# Editing an antibody Fv against an SRPBCC family protein

The starting design is an antibody Fv set against a largely helical face of an SRPBCC family protein from Rhodospirillales. All structures and outcomes here are computed, and none has been measured.

Target: MPETRTFDDVSPETWERIKAVGRDEHGTVFDPPDAATGTGTTATPVGTIVIAYTFEPETRRLSYSIEHKPFLVPESMIWNGIARTVDDCRHG

Starting design: VH: EVQLQQSGAELVKPGASVKLSCKASGYTFTTGYMHWVKQRPGRGLEWIGRIRLSSGYIKYNEKFKSKATLTVDKPSSTAYMQLSSLTSEDSAVYYCARSSHFLIFALDYWGQGTTLTVSS VL: QAVVTQESALTTSPGETVTLTCRSSTGAITEDSLVNWVQEKPDHLFTGLIGGYNSRLPGVPARFSGSLIGNKAALTITGAQTEDEAIYFCALEEVREIVFGGGTKLTVL

Predicted complex (target, then binder):
């Protein structure tokens, strides 16, 4: 079962910044591009990372799960990258 | 080849401010972080903070929050650190160091250091 | 904030295997601690060696490896060379801040 991690205190503005960072830094493709639930897909030199997300604007909660990752990429690296991005986008 | 070229040594008086620079070359200055690190003899290394290159978002070490200000200028591929209200405690060698990918948090390339001397 | 402790000095000989360790005062070092190993050679020449506790950075010789051993992070040099004489720092991410160890001076005789 894929682990789900939840981030609290994520405003709609923070969520838009998180998506923008993903697009601008890593070329992450969000599908659907403007839905509260969907996937973000990122191509890397060693394979594809697919993250499922659910954003709940009324409760200001963002949940992620890793749907796919390259075998050689530890989950901890992905989770730490996500957490760092969320923290940065909250203005720190 | 990735290179981080830092500005030259500074001799300044107490109470002044100084702005140190770190010019990056050999890679696209749009992703990852630029970090700043302080080294004093016998005191090891202290992390000052980092700035996320794509967005300009900053995280400071709490000890340096009122001392340092980090900025970037993307067109010139240059990161800056301003240090304010200088005292002798700020005399040190200061380094910039990049982390190449948000997934692999690693301080892979470092600048050559800028020596700052605060003296009356 | 964590105090990160390393051996102050170690001596080895060319061809030998040496292991440097890094310990946090706040608890066990895990893969989530994001351990980095950095080399300082004379004249303030800093180079990254290891990220993510065990990922060798591009261009770093294969004799360098990172691992977790018990509650500590470790940097192992298998077949040390005279050019490996340097100061080695570990760095940890604690509560979004980076904390460096005091550094280990490695002498290769």
């Amino acid at each position: 079962m894929p682990e789900t991690r939840t981030f609290d205190d994520v405003s709609p503005e923070t969520w838009e910044r998180i998506k923008a960072v993903g697009r601008d830094e890593h070329g992450t493709v969000f599908d659907p591009p403007d839905a509260a639930t969907g996937t973000g897909t990122t191509a890397t030199p060693v394979g594809t990372i697919v993250i499922a997300y659910t954003f709940e604007p009324e409760t200001r909660r963002l949940s992620y799960s890793i749907e796919h990752k390259p075998f050689l990429v530890p989950e901890s690296m992905i989770w730490n990258g996500i957490a760092r991005t969320v923290d940065d986008c909250r203005h720190g | 080849e990735v290179q981080l070229q830092q500005s030259g040594a500074e001799l300044v008086k107490p109470g002044a401010s100084v702005k140190l620079s770190c010019k990056a070359s050999g890679y696209t200055f749009t992703t990852g972080y630029m970090h700043w690190v302080k080294q004093r003899p016998g005191r090891g290394l202290e992390w000052i903070g980092r700035i996320r290159l794509s967005s300009g978002y900053i995280k400071y070490n709490e000890k340096f929050k009122s001392k340092a200000t980090l900025t970037v200028d993307k067109p010139s591929s240059t990161a800056y650190m301003q240090l304010s209200s200088l005292t002798s405690e700020d005399s040190a060698v200061y380094y910039c160091a990049r982390s190449s990918h948000f997934l692999i948090f690693a301080l892979d390339y470092w600048g050559q250091g800028t020596t700052l001397t605060v003296s009356s | 904030q964590a105090v990160v402790t390393q051996e102050s000095a170690l001596t080895t000989s060319p061809g030998e295997t040496v292991t440097l360790t890094c310990r946090s005062s706040t608890g066990a070092i895990t893969e989530d601690s994001l351990v980095n190993w950095v080399q300082e050679k004379p004249d303030h020449l800093f180079t990254g060696l290891i990220g993510g506790y065990n990922s060798r950075l591009p261009g770093v010789p294969a004799r360098f490896s990172g691992s977790l051993i018990g509650n500590k992070a470790a940097l192992t040099i298998t077949g040390a060379q005279t050019e490996d004489e340097a100061i080695y720092f570990c760095a940890l991410e604690e509560v979004r801040e980076i904390v460096f160890g005091g550094g280990t001076k490695l002498t290769v005789l």

Numbering runs sequentially along each chain. Antibody residues are marked VH or VL, and unmarked residues are the target's. CDR-H1 and CDR-H2 meet the acidic Glu25 and Asp88, CDR-H3 rests on His26, Met77 and Arg84, and the VL loops follow a helix from Ser76 to Asp87.

1. What happens with threonine in place of VH Tyr33, asparagine in place of VH Ser54 and valine in place of VH Tyr57? Both tyrosines touch Asp88, and the serine hydrogen-bonds to Glu25. Computed binding goes down. No reliable pose emerges, perhaps because two rings are lost, though the edits cannot be separated.

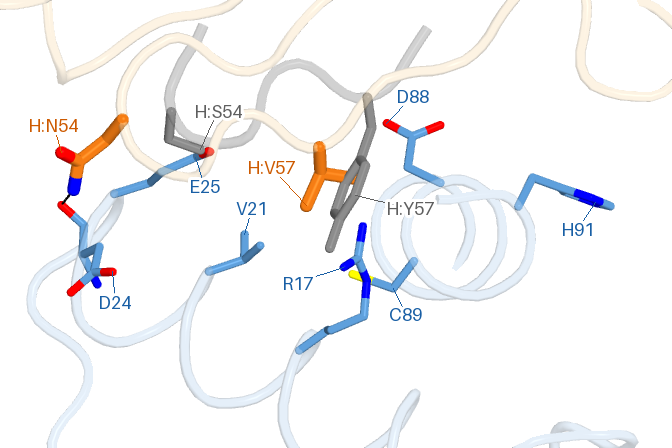
Valine in place of VH Tyr57 and asparagine in place of VH Ser54 near Glu25, Asp88 and Cys89, with old side chains gray, new ones orange and target residues blue. The close-ups each come from a single predicted structure, whose polar contacts are dashed; the text counts only contacts that most of the models share.

2. How about histidine in place of VH Tyr33, aspartate in place of VH Ser54 and glutamine in place of VL Arg96, which lies against Asp87? The modelled interface deteriorates sharply. The pose is again uncertain, but adding an acid beside Glu25 and removing a base beside Asp87 could both hurt.

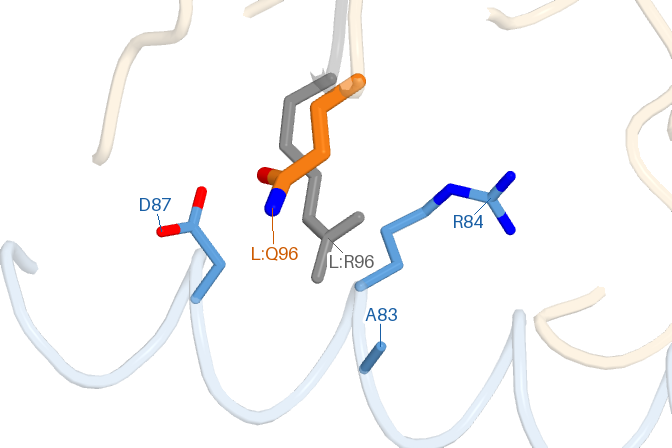
Glutamine in place of VL Arg96, with Ala83, Arg84 and Asp87.

3. What does glutamate do in place of VL Leu34, a CDR-L1 residue resting on Asn80? The design is a better predicted binder and becomes the current lead. The glutamate hydrogen-bonds to Asn80 and forms a salt bridge with Arg84, so a carboxylate seems to suit this polar spot better than a hydrocarbon.

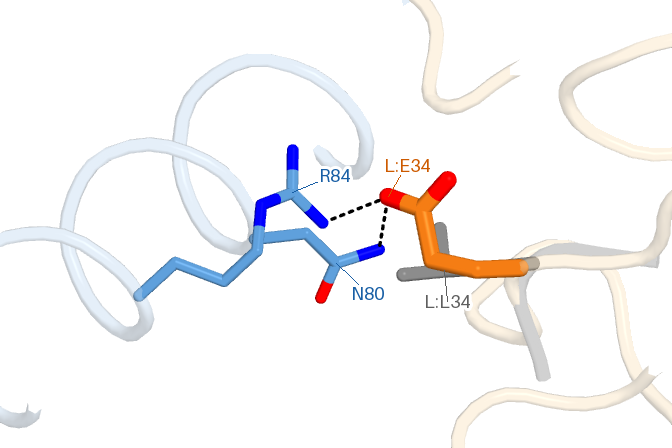
Glutamate in place of VL Leu34, with Asn80 and Arg84.

4. What comes of proline in place of VH Leu53, which has no lasting hold on the target? Computed binding goes down. Proline makes no steady contact either, but salt bridges from VH Arg50 to Asp88 and VH Lys59 to Asp87 disappear. Its rigid backbone may reshape CDR-H2.

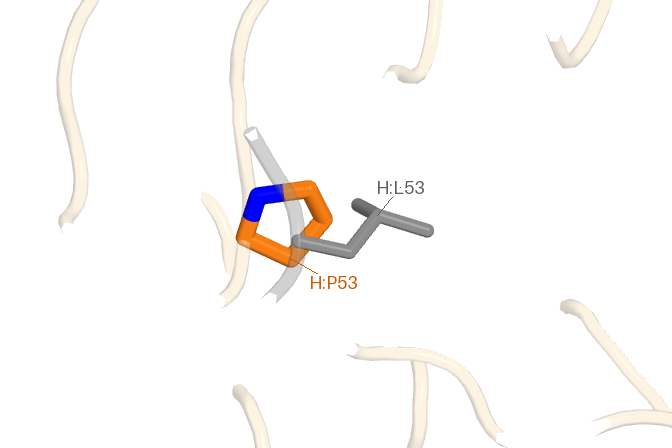
Proline in place of VH Leu53, with no target residue close enough to draw.

5. How does lysine fare in place of VH Arg50, which pairs with Asp88 in the current lead? This is a much poorer predicted binder. Lysine finds no stable partner, and VH Lys59 loses Asp87. Charge alone seems insufficient without arginine's reach and broad guanidinium group.

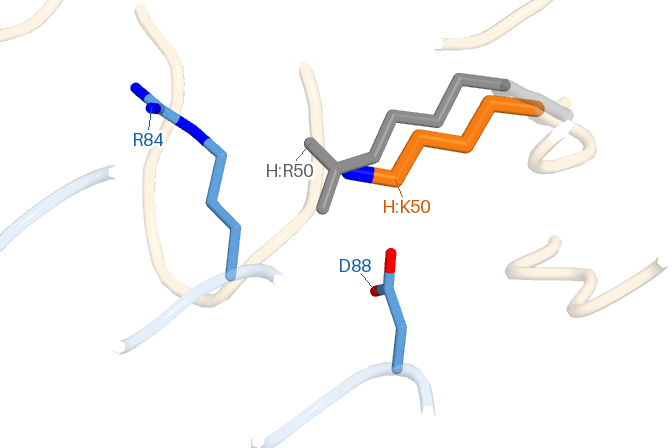
Lysine in place of VH Arg50, with Arg84 and Asp88.

6. What about leucine in place of both VH Tyr33 and VH Ile104, with tyrosine in place of VL Asp32? The originals contact Asp88, Met77 and Ser76 respectively, and the aspartate's backbone bonds to Asn80. The modelled interface deteriorates. The new tyrosine reaches Arg5, but both leucines only graze the target. Losing the hydrogen bonds to Asp88 and Asn80 may contribute.

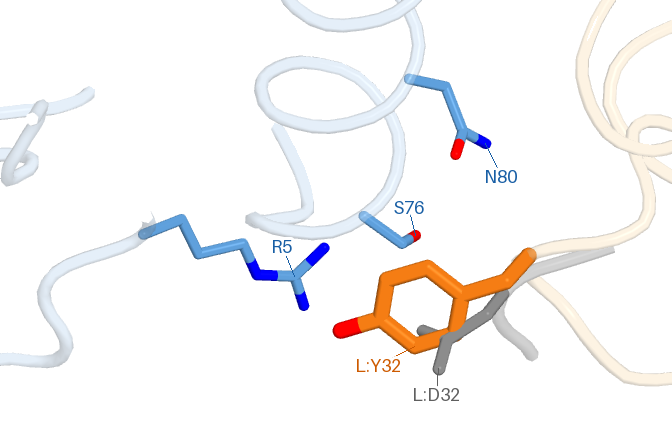
Tyrosine in place of VL Asp32, with Arg5, Ser76 and Asn80.

7. What if the only edit is arginine in place of VH Tyr33, whose hydroxyl bonds to Asp88? Computed binding goes down steeply. The arginine bridges to Asp88, but it sits near the positive Arg84, and VH Arg50 loses its own bridge. The pocket probably cannot accommodate another positive charge.

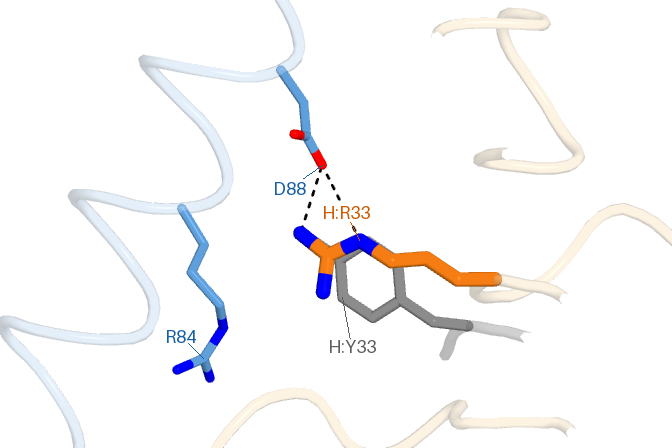
Arginine in place of VH Tyr33, with Arg84 and Asp88.

8. What is the effect of aspartate in place of VH Ser55, which just brushes Val21? The modelled interface deteriorates badly. With no dependable pose, contacts offer no explanation, though an acid may be unwelcome in a loop facing Glu25 and Asp88.

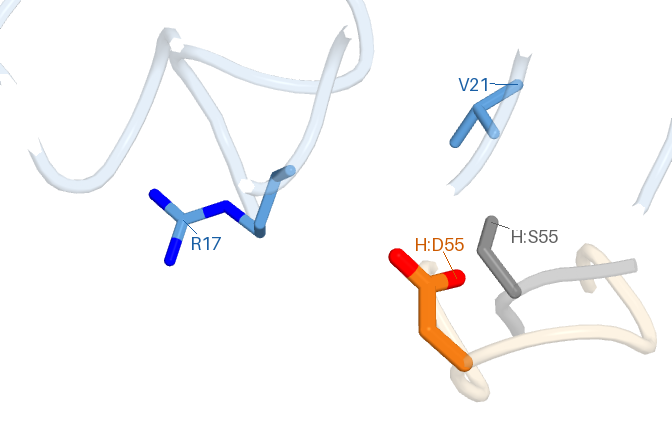
Aspartate in place of VH Ser55, with Arg17 and Val21.

9. Where do serine in place of VH Thr31, leucine in place of VH Tyr57 and lysine in place of VH Leu103 take the design? Here the threonine touches Glu25, the tyrosine spans Arg17, Asp88, Cys89 and Gly92, and the old leucine meets Val73. The result is a poorer predicted binder. Serine slips off Glu25, the new leucine misses Arg17, and lysine hardly reaches Met77. Thinner packing is a plausible cause.

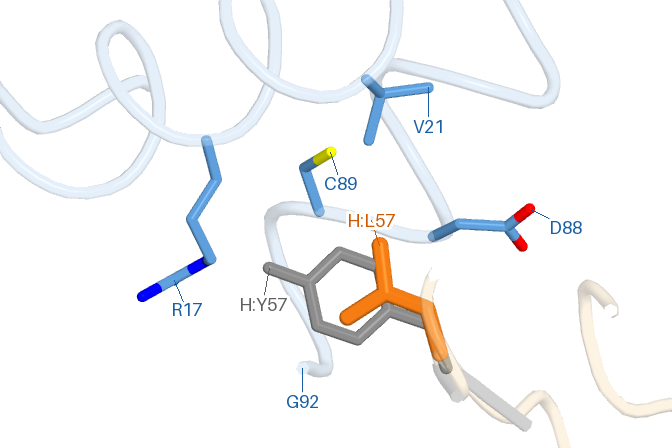
Leucine in place of VH Tyr57, with Arg17, Asp88, Cys89 and Gly92.

10. What follows from serine in place of both VH Gly32 and VL Asp32, plus lysine in place of VH Arg52? The glycine has no regular partner, the aspartate meets Ser76 and Asn80, and the arginine bonds to Glu25, Thr85 and Asp88. Computed binding goes down a long way. No trustworthy pose remains. Lysine may be unable to serve all of arginine's partners, but that edit is not isolated.

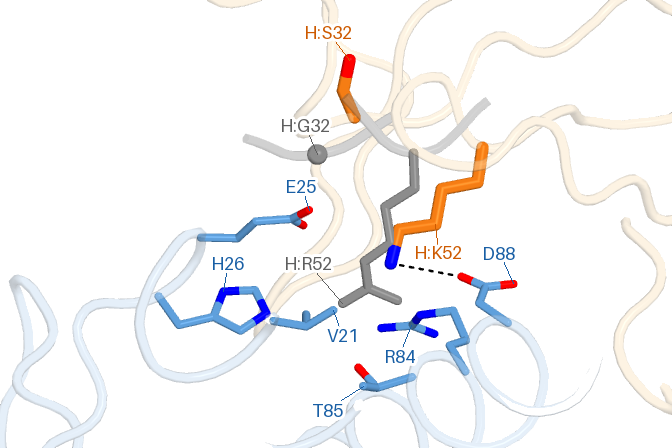
Lysine in place of VH Arg52 and serine in place of VH Gly32, with Glu25, Thr85 and Asp88.

11. And lysine in place of VH Tyr33, leucine in place of VL Glu34 and glutamine in place of VL Arg96? These positions currently bond to Asp88, to Asn80 and Arg84, and to Asp87. The combination is a far poorer predicted binder. Lysine and leucine make little contact, and glutamine shifts onto Arg84. The polar bonds lost at all three sites probably add up.

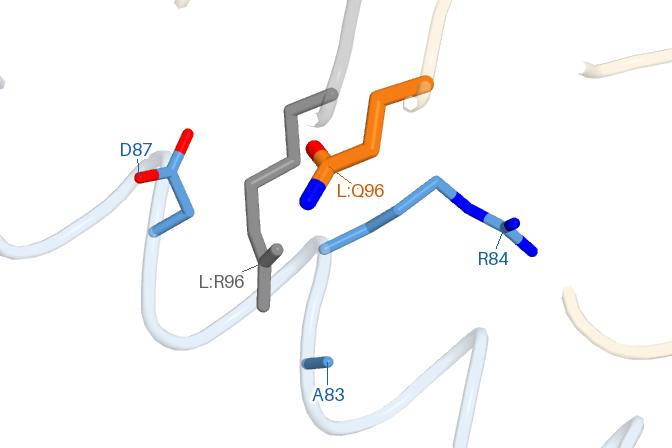
Glutamine in place of VL Arg96, with Ala83, Arg84 and Asp87.

12. How does the design respond to alanine in place of VH Lys59, lysine in place of VL Asp32 and glutamine in place of VL Glu93? The old lysine pairs with Asp87, the aspartate meets Ser76 and Asn80, and the glutamate pairs with Arg84. The modelled interface improves, and all three edits join the current lead. Both salt bridges vanish, and the new lysine keeps the backbone bond to Asn80 while nearing the like-charged Arg5. However, VL Val95 settles on Ala83 and Asp87, and VL Arg96 on His91. A closer CDR-L3 fit may explain the gain, which no single edit can claim.

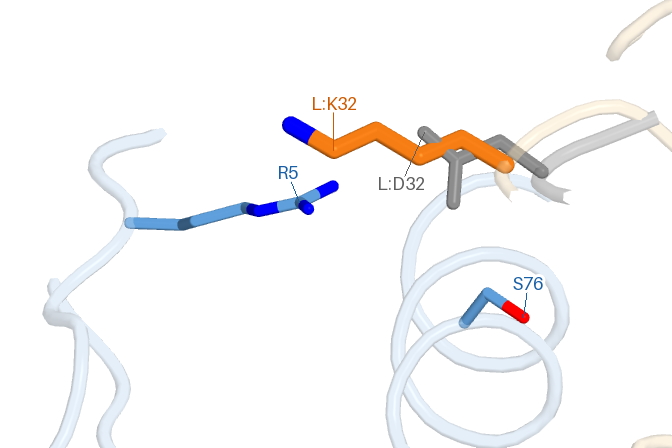
Lysine in place of VL Asp32, with Arg5 and Ser76.

13. What does serine bring in place of VL Glu94, a CDR-L3 residue with no consistent target contact? Computed binding goes up, making this the current lead. Serine also stays clear, while VH Phe102 gains Val46 and VH His101 leaves His26. The effect looks indirect, and the contacts do not really explain it.

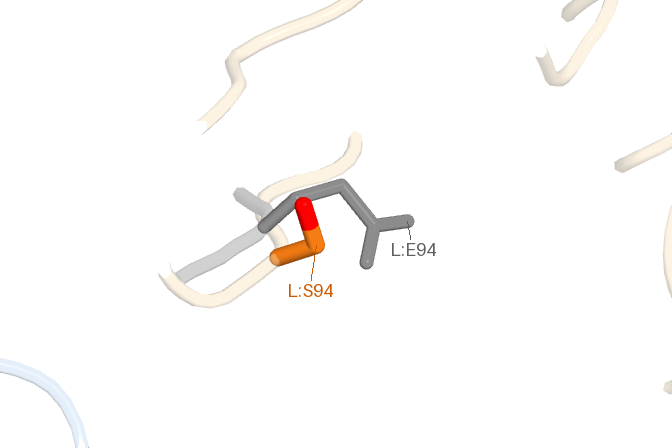
Serine in place of VL Glu94, with no target residue close enough to draw.

14. What about leucine in place of VL Glu97, another acid without a target partner? Computed binding is about the same, so the current lead stays. Leucine is equally unengaged, suggesting that this side chain matters little to the interface.

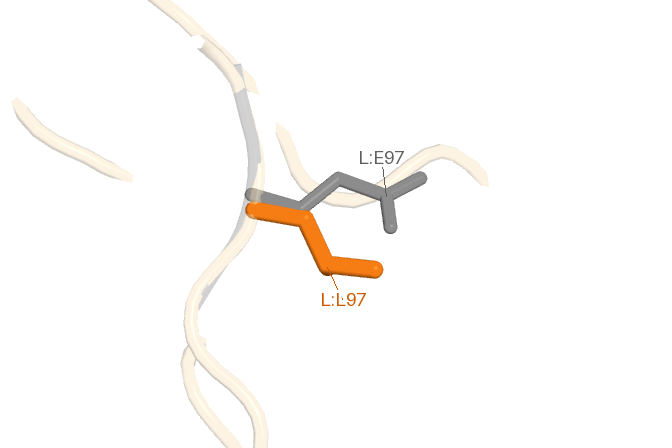
Leucine in place of VL Glu97, with no target residue close enough to draw.

15. What results from isoleucine in place of VH Thr31, lysine in place of VH Ala59 and aspartate in place of VH Ser99? Only the threonine holds a contact, with Glu25. The modelled interface deteriorates. Lysine bridges to Asp87 and Asp88, but isoleucine scarcely meets Glu25, aspartate finds no partner, and CDR-H3 loses packing on Val46 and Met77. Those losses may outweigh the bridges.

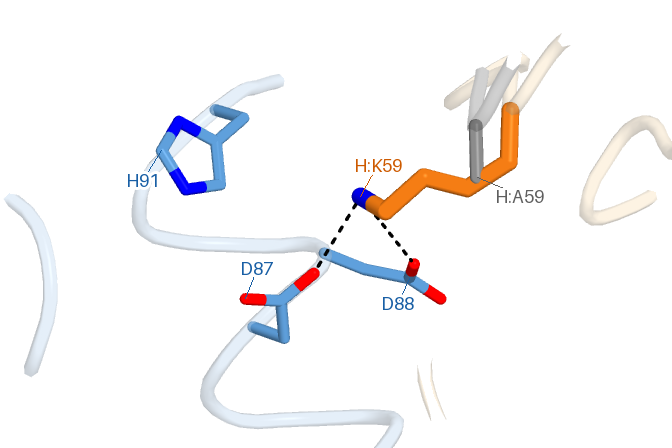
Lysine in place of VH Ala59, with Asp87, Asp88 and His91.

16. Suppose isoleucine in place of VH Thr31 and lysine in place of VH Ala59 come instead with aspartate in place of VL Lys32, which contacts Ser76 and Asn80? Again, computed binding goes down. The lysine's bridges form, but isoleucine misses Glu25, aspartate leaves Ser76, and hydrogen bonds from VL Glu34 to Asn80 and VL Arg96 to His91 break. The shared VH edits are suspects, though neither is tested alone.

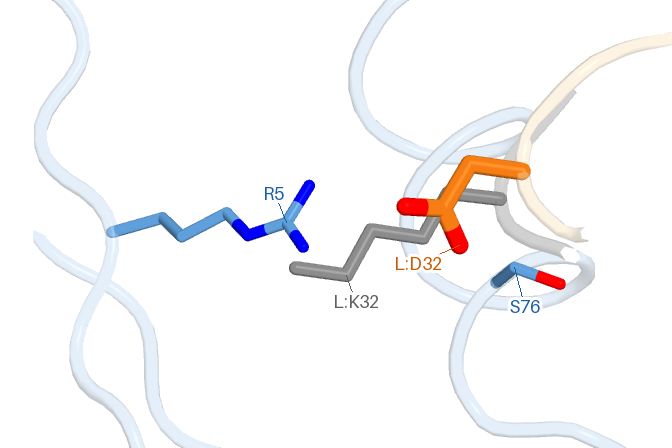
Aspartate in place of VL Lys32, with Arg5 and Ser76.

17. How does tryptophan sit in place of VH Tyr57, now lying across Asp88, Cys89 and Gly92? It makes a much poorer predicted binder. The larger ring adds Arg17 and Val21, but VH Arg52 loses packing on Thr85, and CDR-H3 on Val46 and Met77. Its bulk may lever the Fv out of position.

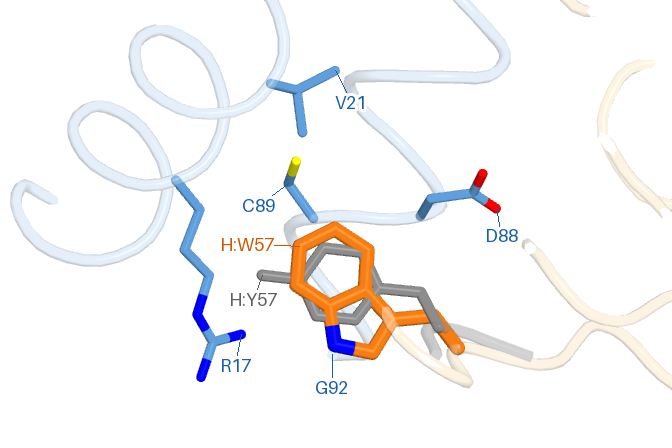
Tryptophan in place of VH Tyr57, with Arg17, Val21, Asp88, Cys89 and Gly92.

The best design comes from step 13 and is a far better predicted binder than the start, with a confidently modelled interface. It carries VH Ala59 and VL Lys32, Glu34, Gln93 and Ser94.

Final design: VH: EVQLQQSGAELVKPGASVKLSCKASGYTFTTGYMHWVKQRPGRGLEWIGRIRLSSGYIAYNEKFKSKATLTVDKPSSTAYMQLSSLTSEDSAVYYCARSSHFLIFALDYWGQGTTLTVSS VL: QAVVTQESALTTSPGETVTLTCRSSTGAITEKSEVNWVQEKPDHLFTGLIGGYNSRLPGVPARFSGSLIGNKAALTITGAQTEDEAIYFCALQSVREIVFGGGTKLTVL

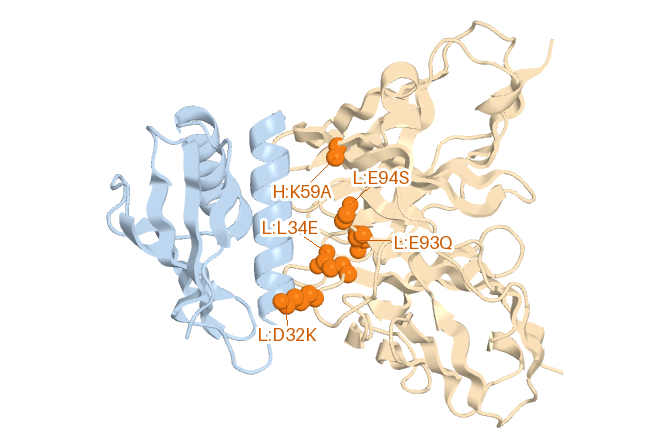
The final complex, with the target pale blue, the binder pale orange and changed side chains as orange spheres.

For this target, the predictions favor arginines at VH 50 and 52 to hold Asp88, the latter also reaching Glu25 and Thr85. Around them they favor tyrosines at VH 33 and 57, and small hydroxyl side chains at VH 31 and 54 beside Glu25. Hydrophobic VH residues 102 to 105 cover Val46, Val73, Met77 and Arg84. VL does best with glutamate at 34 for Asn80 and Arg84, and serine at 94, while Val95 and Arg96 cover Ala83, Asp87 and His91.

The predictions argue against lysine for either VH arginine, a positive charge at VH 33, proline or added acids in CDR-H2, and extra bulk at VH 57. A new salt bridge appears worthwhile only when the surrounding contacts largely survive.